Designing an antibody Fv against HPr

The target is the phosphocarrier protein HPr from Bacillota: MTQRTVTIKTSLDARQAAYFVQTASKFNSEIQVSVEDKKINAKSIMGTIALNMKEGQTATIFADGADEALAVEELAAVLC

The starting Fv, numbered sequentially along each chain: VH: EVQLVESGGGLVQPGGSLRLSCAASGFTVSNYVMHWVRQAPGKGLEWVAEFNPSDGKTYYADSVKGRFTISADTSKNTAYLQMNSLRAEDTAVYYCARNNLGVDGLGLLSGFDYWGQGTLVTVSS VL: DIQMTQSPSSLSASVGDRVTITCRASQSVHTVLAWYQQKPGKAPKLLIYSASTLQSGVPSRFSGSRSGTDFTLTISSLQPEDFATYYCQQYLNLPLTFGQGTKVEIK

This is the structural model for those sequences.
């Protein structure tokens, strides 16, 4: 398992959440994202929207699998 | 099969109001983000407004914010654009368009796949 | 707001020519960019979405590519029905924004 914490640069509306979920779905790893004590499956569009990620918040990306390092790197780049 | 038909355009004086309709068939508006895009005569495309049915949120271009209201009526499968305090620079053909909400796998990332034919709004003193 | 800058503003070409239109975003839109074709008096028609994915029913002579914030629409062999105005659109960030358009005219 690998994790990475980033500061969100742009609030995620529905389109940005769709792009984030599409990016997460490229990876075989189990991926979760946490913001303000909420933790969700990064491959769930409904969960990602419900997280309501806003500019300036801190997000932590968790990945567990063979491609976990690349997964956290790419998803961090989407958020920042 | 999928079709969008705009109506309600016409000639109106500055300061006036007009309501545009976008009647949809072949799909349910509650599953799509609905948009209005306008094009002034001889000019490019300008995004105006969107309505997201999943959370009921609306967004507007700065040029129309406070004057225009987008809405949808699911019982009539129709989107609307209420335009108030109209100005000469609002003169344009107004198109409605749809953007998949993501439920069927095409998602918001598939662009605006269907557009109506447009309805002309002329604001002239 | 993300500004989309198209070039050229217009071009003249002959049937059979290879035509290239570019679009630059003022900041990253990832691959969330579409190309539309518009003929006079008609609504825009989606050609390409996600930078390079061809919309169903669109001829294979159309293609899209991306290099960073630079996007390209290519028509490999221009046909008479391709004389139109072309728009790029970023649809990642609100407000959604279009390029100013590129008019492709018959030479």
């Amino acid at each position: 398992m690998t994790q990475r914490t980033v500061t969100i640069k742009t609030s995620l509306d529905a389109r940005q959440a769709a792009y984030f979920v599409q990016t997460a779905s490229k990876f075989n790893s189990e991926i979760q994202v946490s913001v303000e004590d909420k933790k969700i499956n990064a491959k769930s569009i409904m969960g990602t929207i419900a997280l309501n990620m806003k500019e300036g918040q801190t997000a932590t990306i968790f990945a567990d699998g063979a491609d976990e390092a690349l997964a956290v790197e790419e998803l961090a780049a989407v958020l920042c | 099969e999928v079709q969008l038909v705009e109506s309600g355009g016409g000639l109106v004086q500055p300061g006036g109001s007009l309501r545009l309709s976008c009647a949809a068939s072949g799909f349910t508006v509650s599953n799509y983000v609905m948009h209005w895009v306008r094009q002034a005569p001889g000019k490019g495309l300008e995004w105006v407004a969107e309505f997201n049915p999943s959370d009921g949120k609306t967004y507007y271009a700065d040029s129309v914010k406070g004057r225009f209201t987008i809405s949808a009526d699911t019982s009539k499968n129709t989107a609307y654009l209420q335009m108030n305090s109209l100005r000469a620079e609002d003169t344009a053909v107004y198109y409605c368009a749809r953007n998949n909400l993501g439920v069927d796998g095409l998602g918001l990332l598939s662009g605006f796949d269907y557009w109506g034919q447009g309805t002309l709004v002329t604001v002239s003193s | 707001d993300i500004q989309m800058t198209q070039s050229p503003s217009s071009l003249s070409a002959s049937v059979g020519d290879r035509v290239t239109i570019t679009c630059r975003a003022s900041q990253s839109v990832h691959t969330v960019l579409a190309w539309y074709q518009q003929k006079p008096g008609k609504a825009p028609k989606l050609l390409i979405y996600s930078a390079s994915t061809l919309q169903s029913g669109v001829p294979s002579r159309f293609s899209g590519s991306r290099s960073g914030t630079d996007f390209t629409l290519t028509i490999s062999s221009l046909q008479p029905e391709d004389f139109a105005t072309y728009y790029c659109q970023q649809y990642l960030n609100l407000p959604l924004t279009f390029g100013q358009g590129t008019k492709v005219e018959i030479k």

Every structure here, and every gain, loss or tie in binding, is a computational estimate rather than a measurement.

Is the VL H30->N/T31->W candidate predicted to bind more strongly or more weakly than the starting design? In CDR-L1, H30 rests against Y19 on an HPr helix, and T31 only grazes that tyrosine.

Result: Far more weakly, with no reliable binding pose. Losing the histidine ring beside HPr Y19 may hurt, or the tryptophan may be too bulky. The starting design remains the current lead.

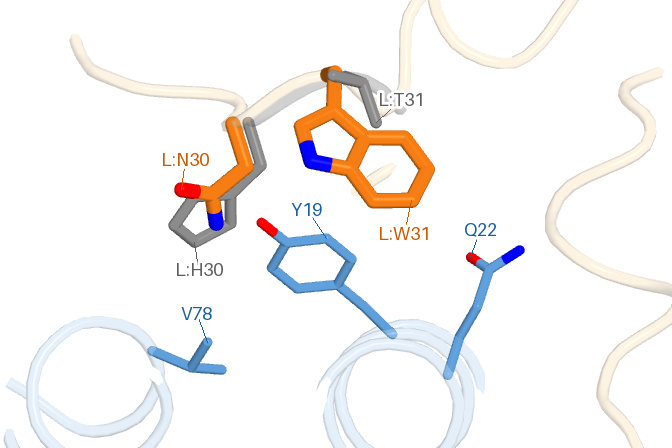
VL H30->N/T31->W near HPr Y19, Q22 and V78, with old side chains in gray, new ones in orange and target residues in blue. The close-ups each come from a single predicted structure, whose polar contacts are dashed; the description keeps to bonds found in a majority of the models.

Could VH V33->R/L108->I with VL Y91->V/L96->P give a tighter predicted hold on HPr? All four sit around HPr R15: VH V33 brushes it, VH L108 lies against it and neighboring A14, VL Y91 hydrogen-bonds to it through the backbone, and VL L96 presses on it.

Result: No, a looser hold is predicted. VL V91 keeps the backbone bond, but VH I108 loses HPr A14, and neither VH R33 nor VL P96 makes lasting contact. Thinner packing around HPr R15, and a like charge nearby, are plausible causes.

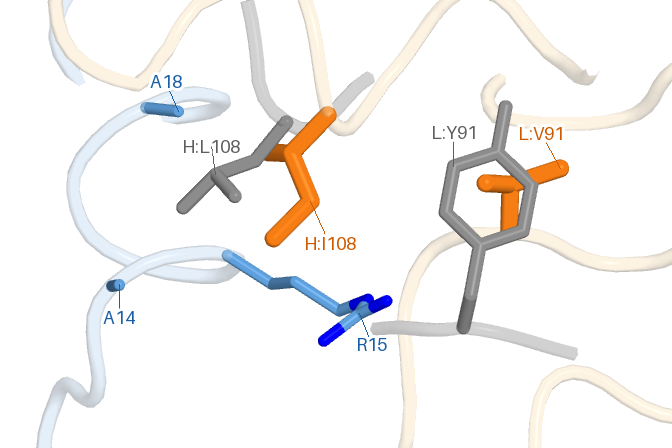
VH L108->I and VL Y91->V beside HPr A14, R15 and A18.

Does VH N52->L/D104->G/L108->P with VL H30->Y leave HPr bound more firmly in the model? VH N52 in CDR-H2 skims HPr A14, and VH D104 in CDR-H3 has no stable contact. VH L108 covers HPr A14 and R15, while VL H30 meets HPr Y19.

Result: No, much less firmly, and the model finds no dependable pose. A flexible glycine and a rigid proline could together reshape CDR-H3, though any of the mutations may be responsible.

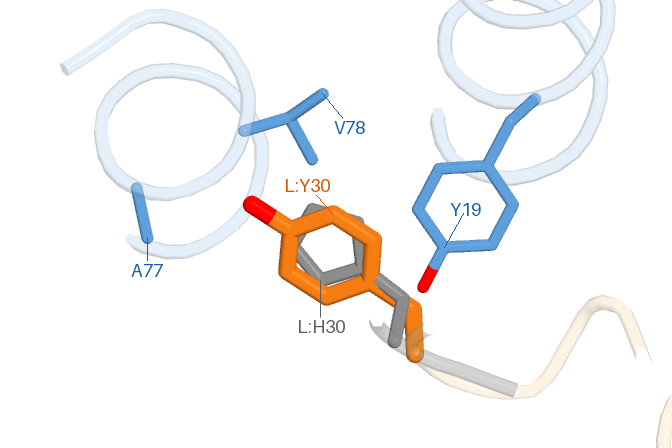
VL H30->Y near HPr Y19, A77 and V78.

Is VH L108->Y with VL L94->V a stronger or weaker predicted binder than the current lead? VH L108 sits against HPr A14 and R15, and VL L94 in CDR-L3 lightly touches HPr R15 and the loop residue D13.

Result: Far weaker, without a trustworthy pose. Tyrosine may not fit the leucine's space against the helix, but the valine's effect cannot be separated out.

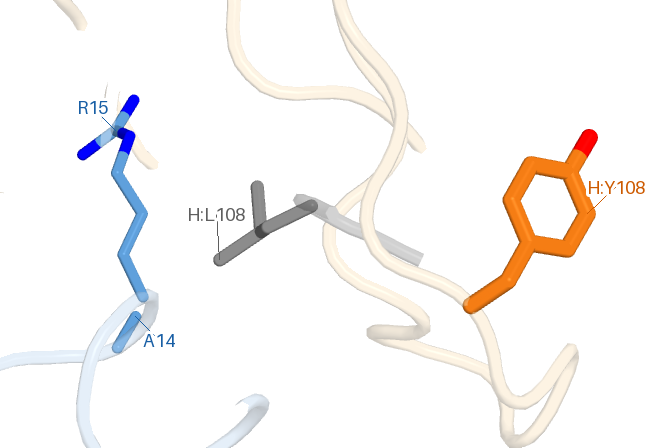
VH L108->Y, laid onto the earlier design's pose, beside HPr A14 and R15.

Could VL L92->H/L96->Q tighten the modelled grip? Both leucines belong to CDR-L3, with L92 against HPr Q16 and L96 against HPr R15.

Result: No, the predicted grip is much looser and the pose uncertain. Arginine and glutamine have nonpolar stems beneath their polar tips, and leucine probably covers these better than polar replacements do.

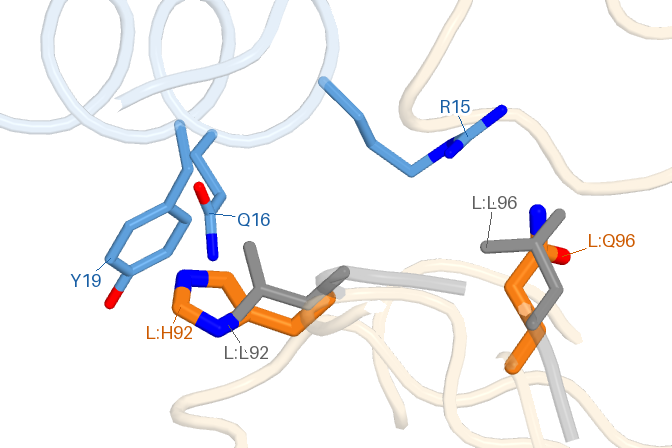
VL L92->H/L96->Q near HPr R15, Q16 and Y19.

I'm curious whether VH L109->Y with VL L94->I is expected to secure HPr more firmly: does it? VH L109 in CDR-H3 nestles against HPr A18, Y19 and Q22, while VL L94 just reaches HPr D13 and R15.

Result: No, far less firmly, with no credible predicted pose. The larger, rigid tyrosine may crowd a stretch of helix that leucine fits, although the isoleucine could also contribute.

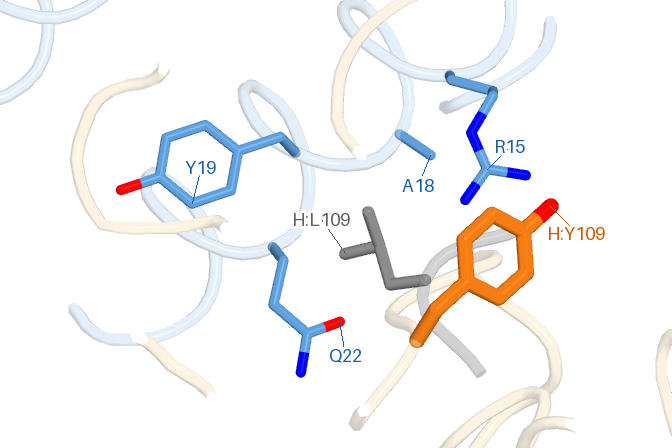
VH L109->Y among HPr R15, A18, Y19 and Q22.

Does VH V33->Q/V103->Y/L108->I with VL H30->K come out stronger or weaker in the prediction? VH V33 grazes HPr R15, and VH V103 in CDR-H3 has no steady partner. VH L108 lies on HPr A14 and R15, and VL H30 on HPr Y19.

Result: Stronger, and this candidate becomes the current lead. The pose shifts. VH Y103 reaches HPr I45, M46 and I49, VH Q33 settles against HPr R15, and VL K30 keeps the contact with HPr Y19. VH I108 moves to HPr A18, V21 and Q22, while the unchanged VH L101 now covers HPr A14, R15 and A18. VH L109 loses its packing on HPr Q22, and VL Y91 its backbone bond.

Burying an aromatic ring against a second, hydrophobic helix surface is an appealing explanation, but the mutations share the credit. VH L108->I also appeared in an earlier, weaker candidate, so its surroundings seem to matter.

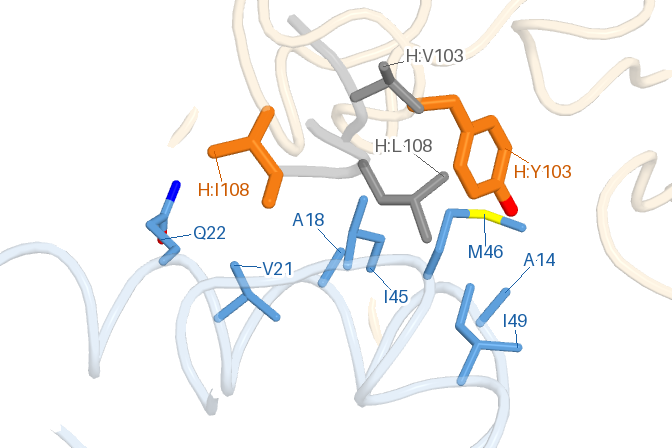
VH V103->Y/L108->I, with the old binder laid onto the new pose, near HPr A14, A18, V21, Q22, I45, M46 and I49.

Could VH Y59->F/L101->M/Y103->Q with VL L96->V improve the predicted hold? VH Y59 in CDR-H2 brushes HPr D13. VH L101 covers HPr A14, R15 and A18, VH Y103 lies on HPr I45, M46 and I49, and VL L96 supports HPr R15.

Result: No, the computed hold is far looser, and no pose is convincing. Polar glutamine is probably a poor substitute for a ring on the hydrophobic patch, and the packing around HPr R15 may suffer too.

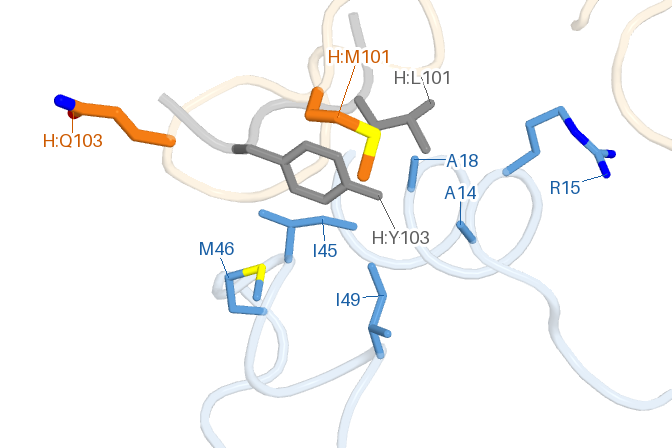
VH L101->M/Y103->Q, laid onto the earlier design's pose, near HPr A14, R15, A18, I45, M46 and I49.

Would VH G102->D/L109->I with VL Y91->F/N93->S leave HPr held more firmly in the model? VH G102 skims HPr I45, and VH L109 contacts HPr A18 and Y19. VL Y91 now only grazes HPr R15, while VL N93 hydrogen-bonds to HPr Q16.

Result: No, much less firmly, and the modelled pose is unreliable. Aspartate puts charge near a hydrophobic surface, and the shorter serine may not reach HPr Q16. Neither explanation is tested alone.

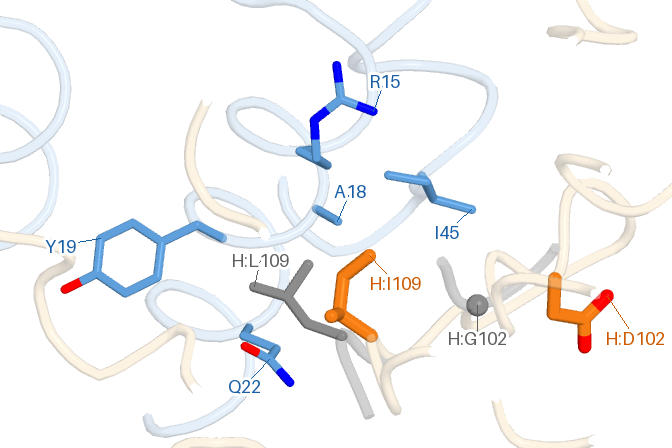
VH G102->D/L109->I near HPr R15, A18, Y19, Q22 and I45.

Is VH S54->T/D55->F with VL K30->V/L94->W predicted to be stronger or weaker than the current lead? In CDR-H2, S54 fits against HPr M46 and I49, and D55 just touches I49. VL K30 lies on HPr Y19, and VL L94 now rests on HPr R15.

Result: Far weaker, with no secure pose. Added bulk at the hydrophobic patch or beside HPr R15 may obstruct binding, and valine has less reach toward HPr Y19 than lysine.

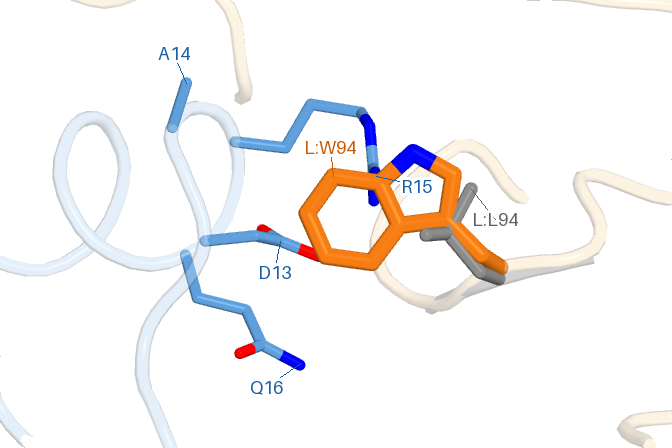
VL L94->W, laid onto the earlier design's pose, beside HPr D13, A14, R15 and Q16.

Could VH S54->R/Y103->Q give the Fv a tighter computed hold? Both residues face the same HPr patch, S54 meeting M46 and I49, and Y103 covering those and I45.

Result: No, a much looser predicted hold, and the model cannot place the Fv with confidence. A long charged side chain and a polar amide likely suit this greasy surface poorly. Both candidates carrying VH Q103 fare badly, which suggests that the tyrosine matters without isolating it.

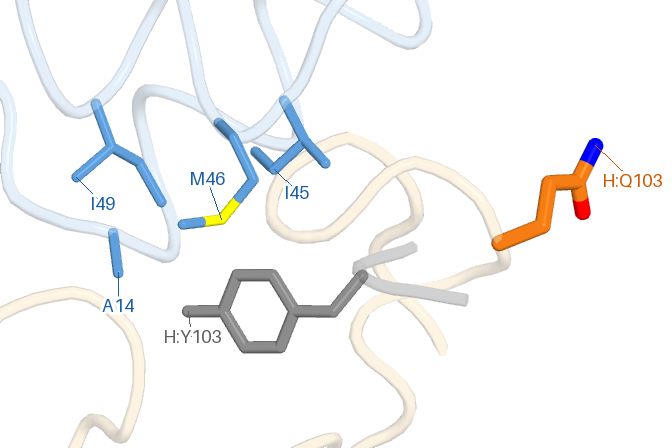
VH Y103->Q, laid onto the earlier design's pose, near HPr A14, I45, M46 and I49.

Is HPr expected to be bound more firmly after VH N99->L/L101->V? In CDR-H3, N99 hydrogen-bonded to HPr R15 at the start but now hardly touches it, while L101 covers HPr A14, R15 and A18.

Result: Yes, more firmly in the prediction, making this the current lead. VH L99 presses against HPr R15, and the shorter VH V101 keeps R15 and A18 but loses A14. VH L109 gains packing on HPr R15 and a backbone hydrogen bond to HPr Q22, and VL Y91 recovers its bond to R15. VH Y103 slips off HPr I45, and VH I108 off HPr A18 and V21. Trading an underused polar group for a leucine against the arginine plausibly outweighs these losses.

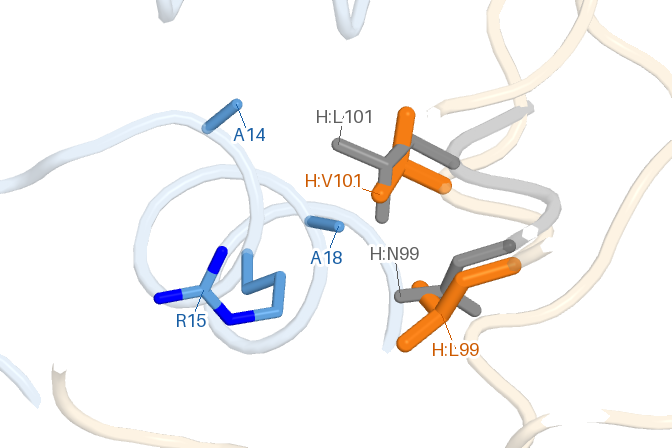
VH N99->L/L101->V beside HPr A14, R15 and A18.

Does VH V101->L with VL K30->H/Y91->S/L92->F make a stronger or weaker modelled binder? VH V101 contacts HPr R15 and A18. On VL, K30 meets HPr Y19, Y91 bonds to HPr R15 through its backbone, and L92 lies against HPr Q16.

Result: Far weaker, with no dependable predicted pose. VH L101 and VL H30 both occur in earlier leads, so suspicion falls more on CDR-L3, where removing one ring and adding another could distort the loop.

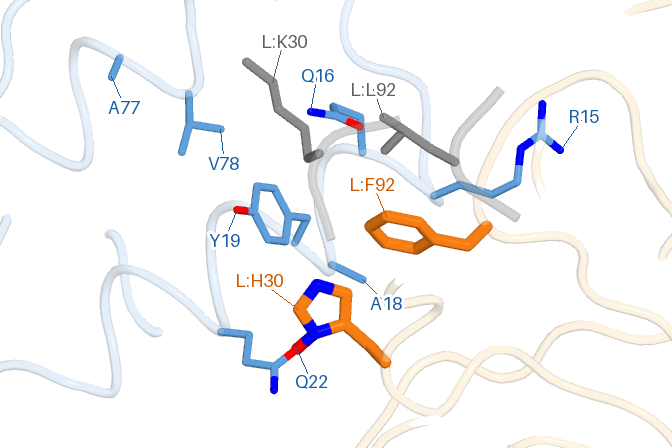
VL K30->H/L92->F near HPr R15, Q16, A18, Y19, Q22, A77 and V78.

Could VH N52->D/V101->L tighten the predicted hold? N52 only brushes HPr A14, and V101 sits against HPr R15 and A18.

Result: Yes, a tighter hold is predicted, and this becomes the current lead. VH L101 regains HPr A14, and VH Y103 regains HPr I45. The backbone bond to HPr R15 passes from VL Y91 to VL L92, and VH L109 leaves R15. Leucine's longer reach probably helps. VH D52 still only brushes HPr A14, so the contacts do not explain any benefit from its charge.

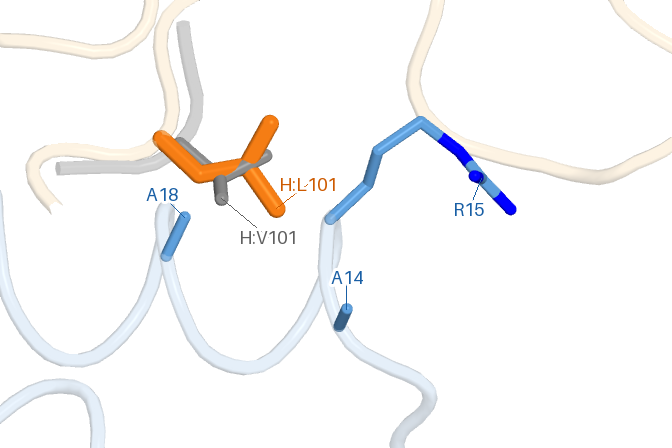
VH V101->L beside HPr A14, R15 and A18.

Would VH I108->G with VL L94->Q leave HPr bound more firmly in the model? VH I108 now makes only a glancing contact with HPr Q22, while VL L94 rests on HPr R15.

Result: No, about as firmly by prediction, so the current lead stays. VH G108 has no lasting contact, and VL Q94 trades packing for a hydrogen bond to HPr D13. VH Q33 gains a hydrogen bond to HPr R15, VH L109 touches R15 again, and the backbone bond returns from VL L92 to VL Y91. The exchanges seem to balance, and the side chain at VH 108 appears to matter little in this pose.

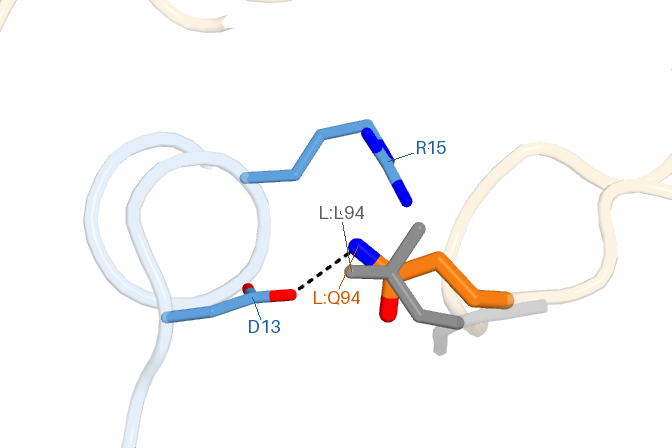
VL L94->Q beside HPr D13 and R15.

The best design overall carries VH V33->Q/N52->D/N99->L/V103->Y/L108->I and VL H30->K, with VH L101 restored. It is predicted to bind far better than the start, through a confidently modelled interface.

Its sequence is: VH: EVQLVESGGGLVQPGGSLRLSCAASGFTVSNYQMHWVRQAPGKGLEWVAEFDPSDGKTYYADSVKGRFTISADTSKNTAYLQMNSLRAEDTAVYYCARLNLGYDGLGILSGFDYWGQGTLVTVSS VL: DIQMTQSPSSLSASVGDRVTITCRASQSVKTVLAWYQQKPGKAPKLLIYSASTLQSGVPSRFSGSRSGTDFTLTISSLQPEDFATYYCQQYLNLPLTFGQGTKVEIK

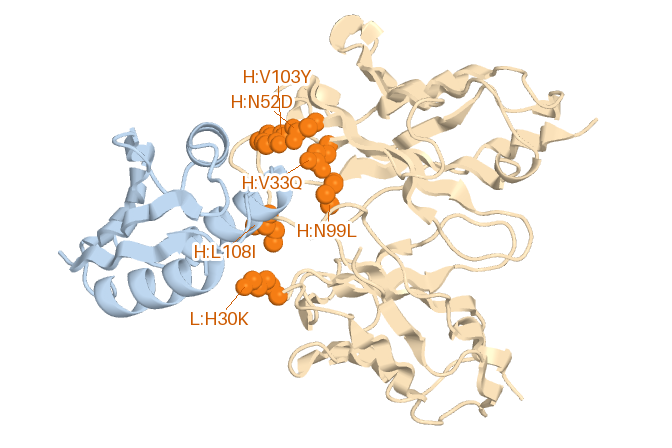
The whole final complex, with HPr in pale blue, the Fv in pale orange and side chains that differ from the start as orange spheres.

What does HPr want from a binder? The predictions favor enclosing HPr R15, with a salt bridge from VH E50, a backbone hydrogen bond from CDR-L3, and leucines around it at VH 99, VH 101, VL 94 and VL 96. Glutamine at VL 94 is a comparable alternative when paired with VH G108. Along the same HPr helix, they favor VL L92 and the hydrogen-bonding VL N93 at Q16, VH L109 across A18 and Y19 with its backbone bonded to Q22, and VL K30 and V32 against Y19. The HPr patch of I45, M46 and I49 appears to want an aromatic ring at VH 103 with a small serine at VH 54 alongside.

The predictions disfavor candidates that bring charge or an amide onto that patch, put large rings at VH 108, VH 109, VL 92 or VL 94, or give up leucine at VL 96. Since every mutation was made alongside others, these preferences are inferences from combinations.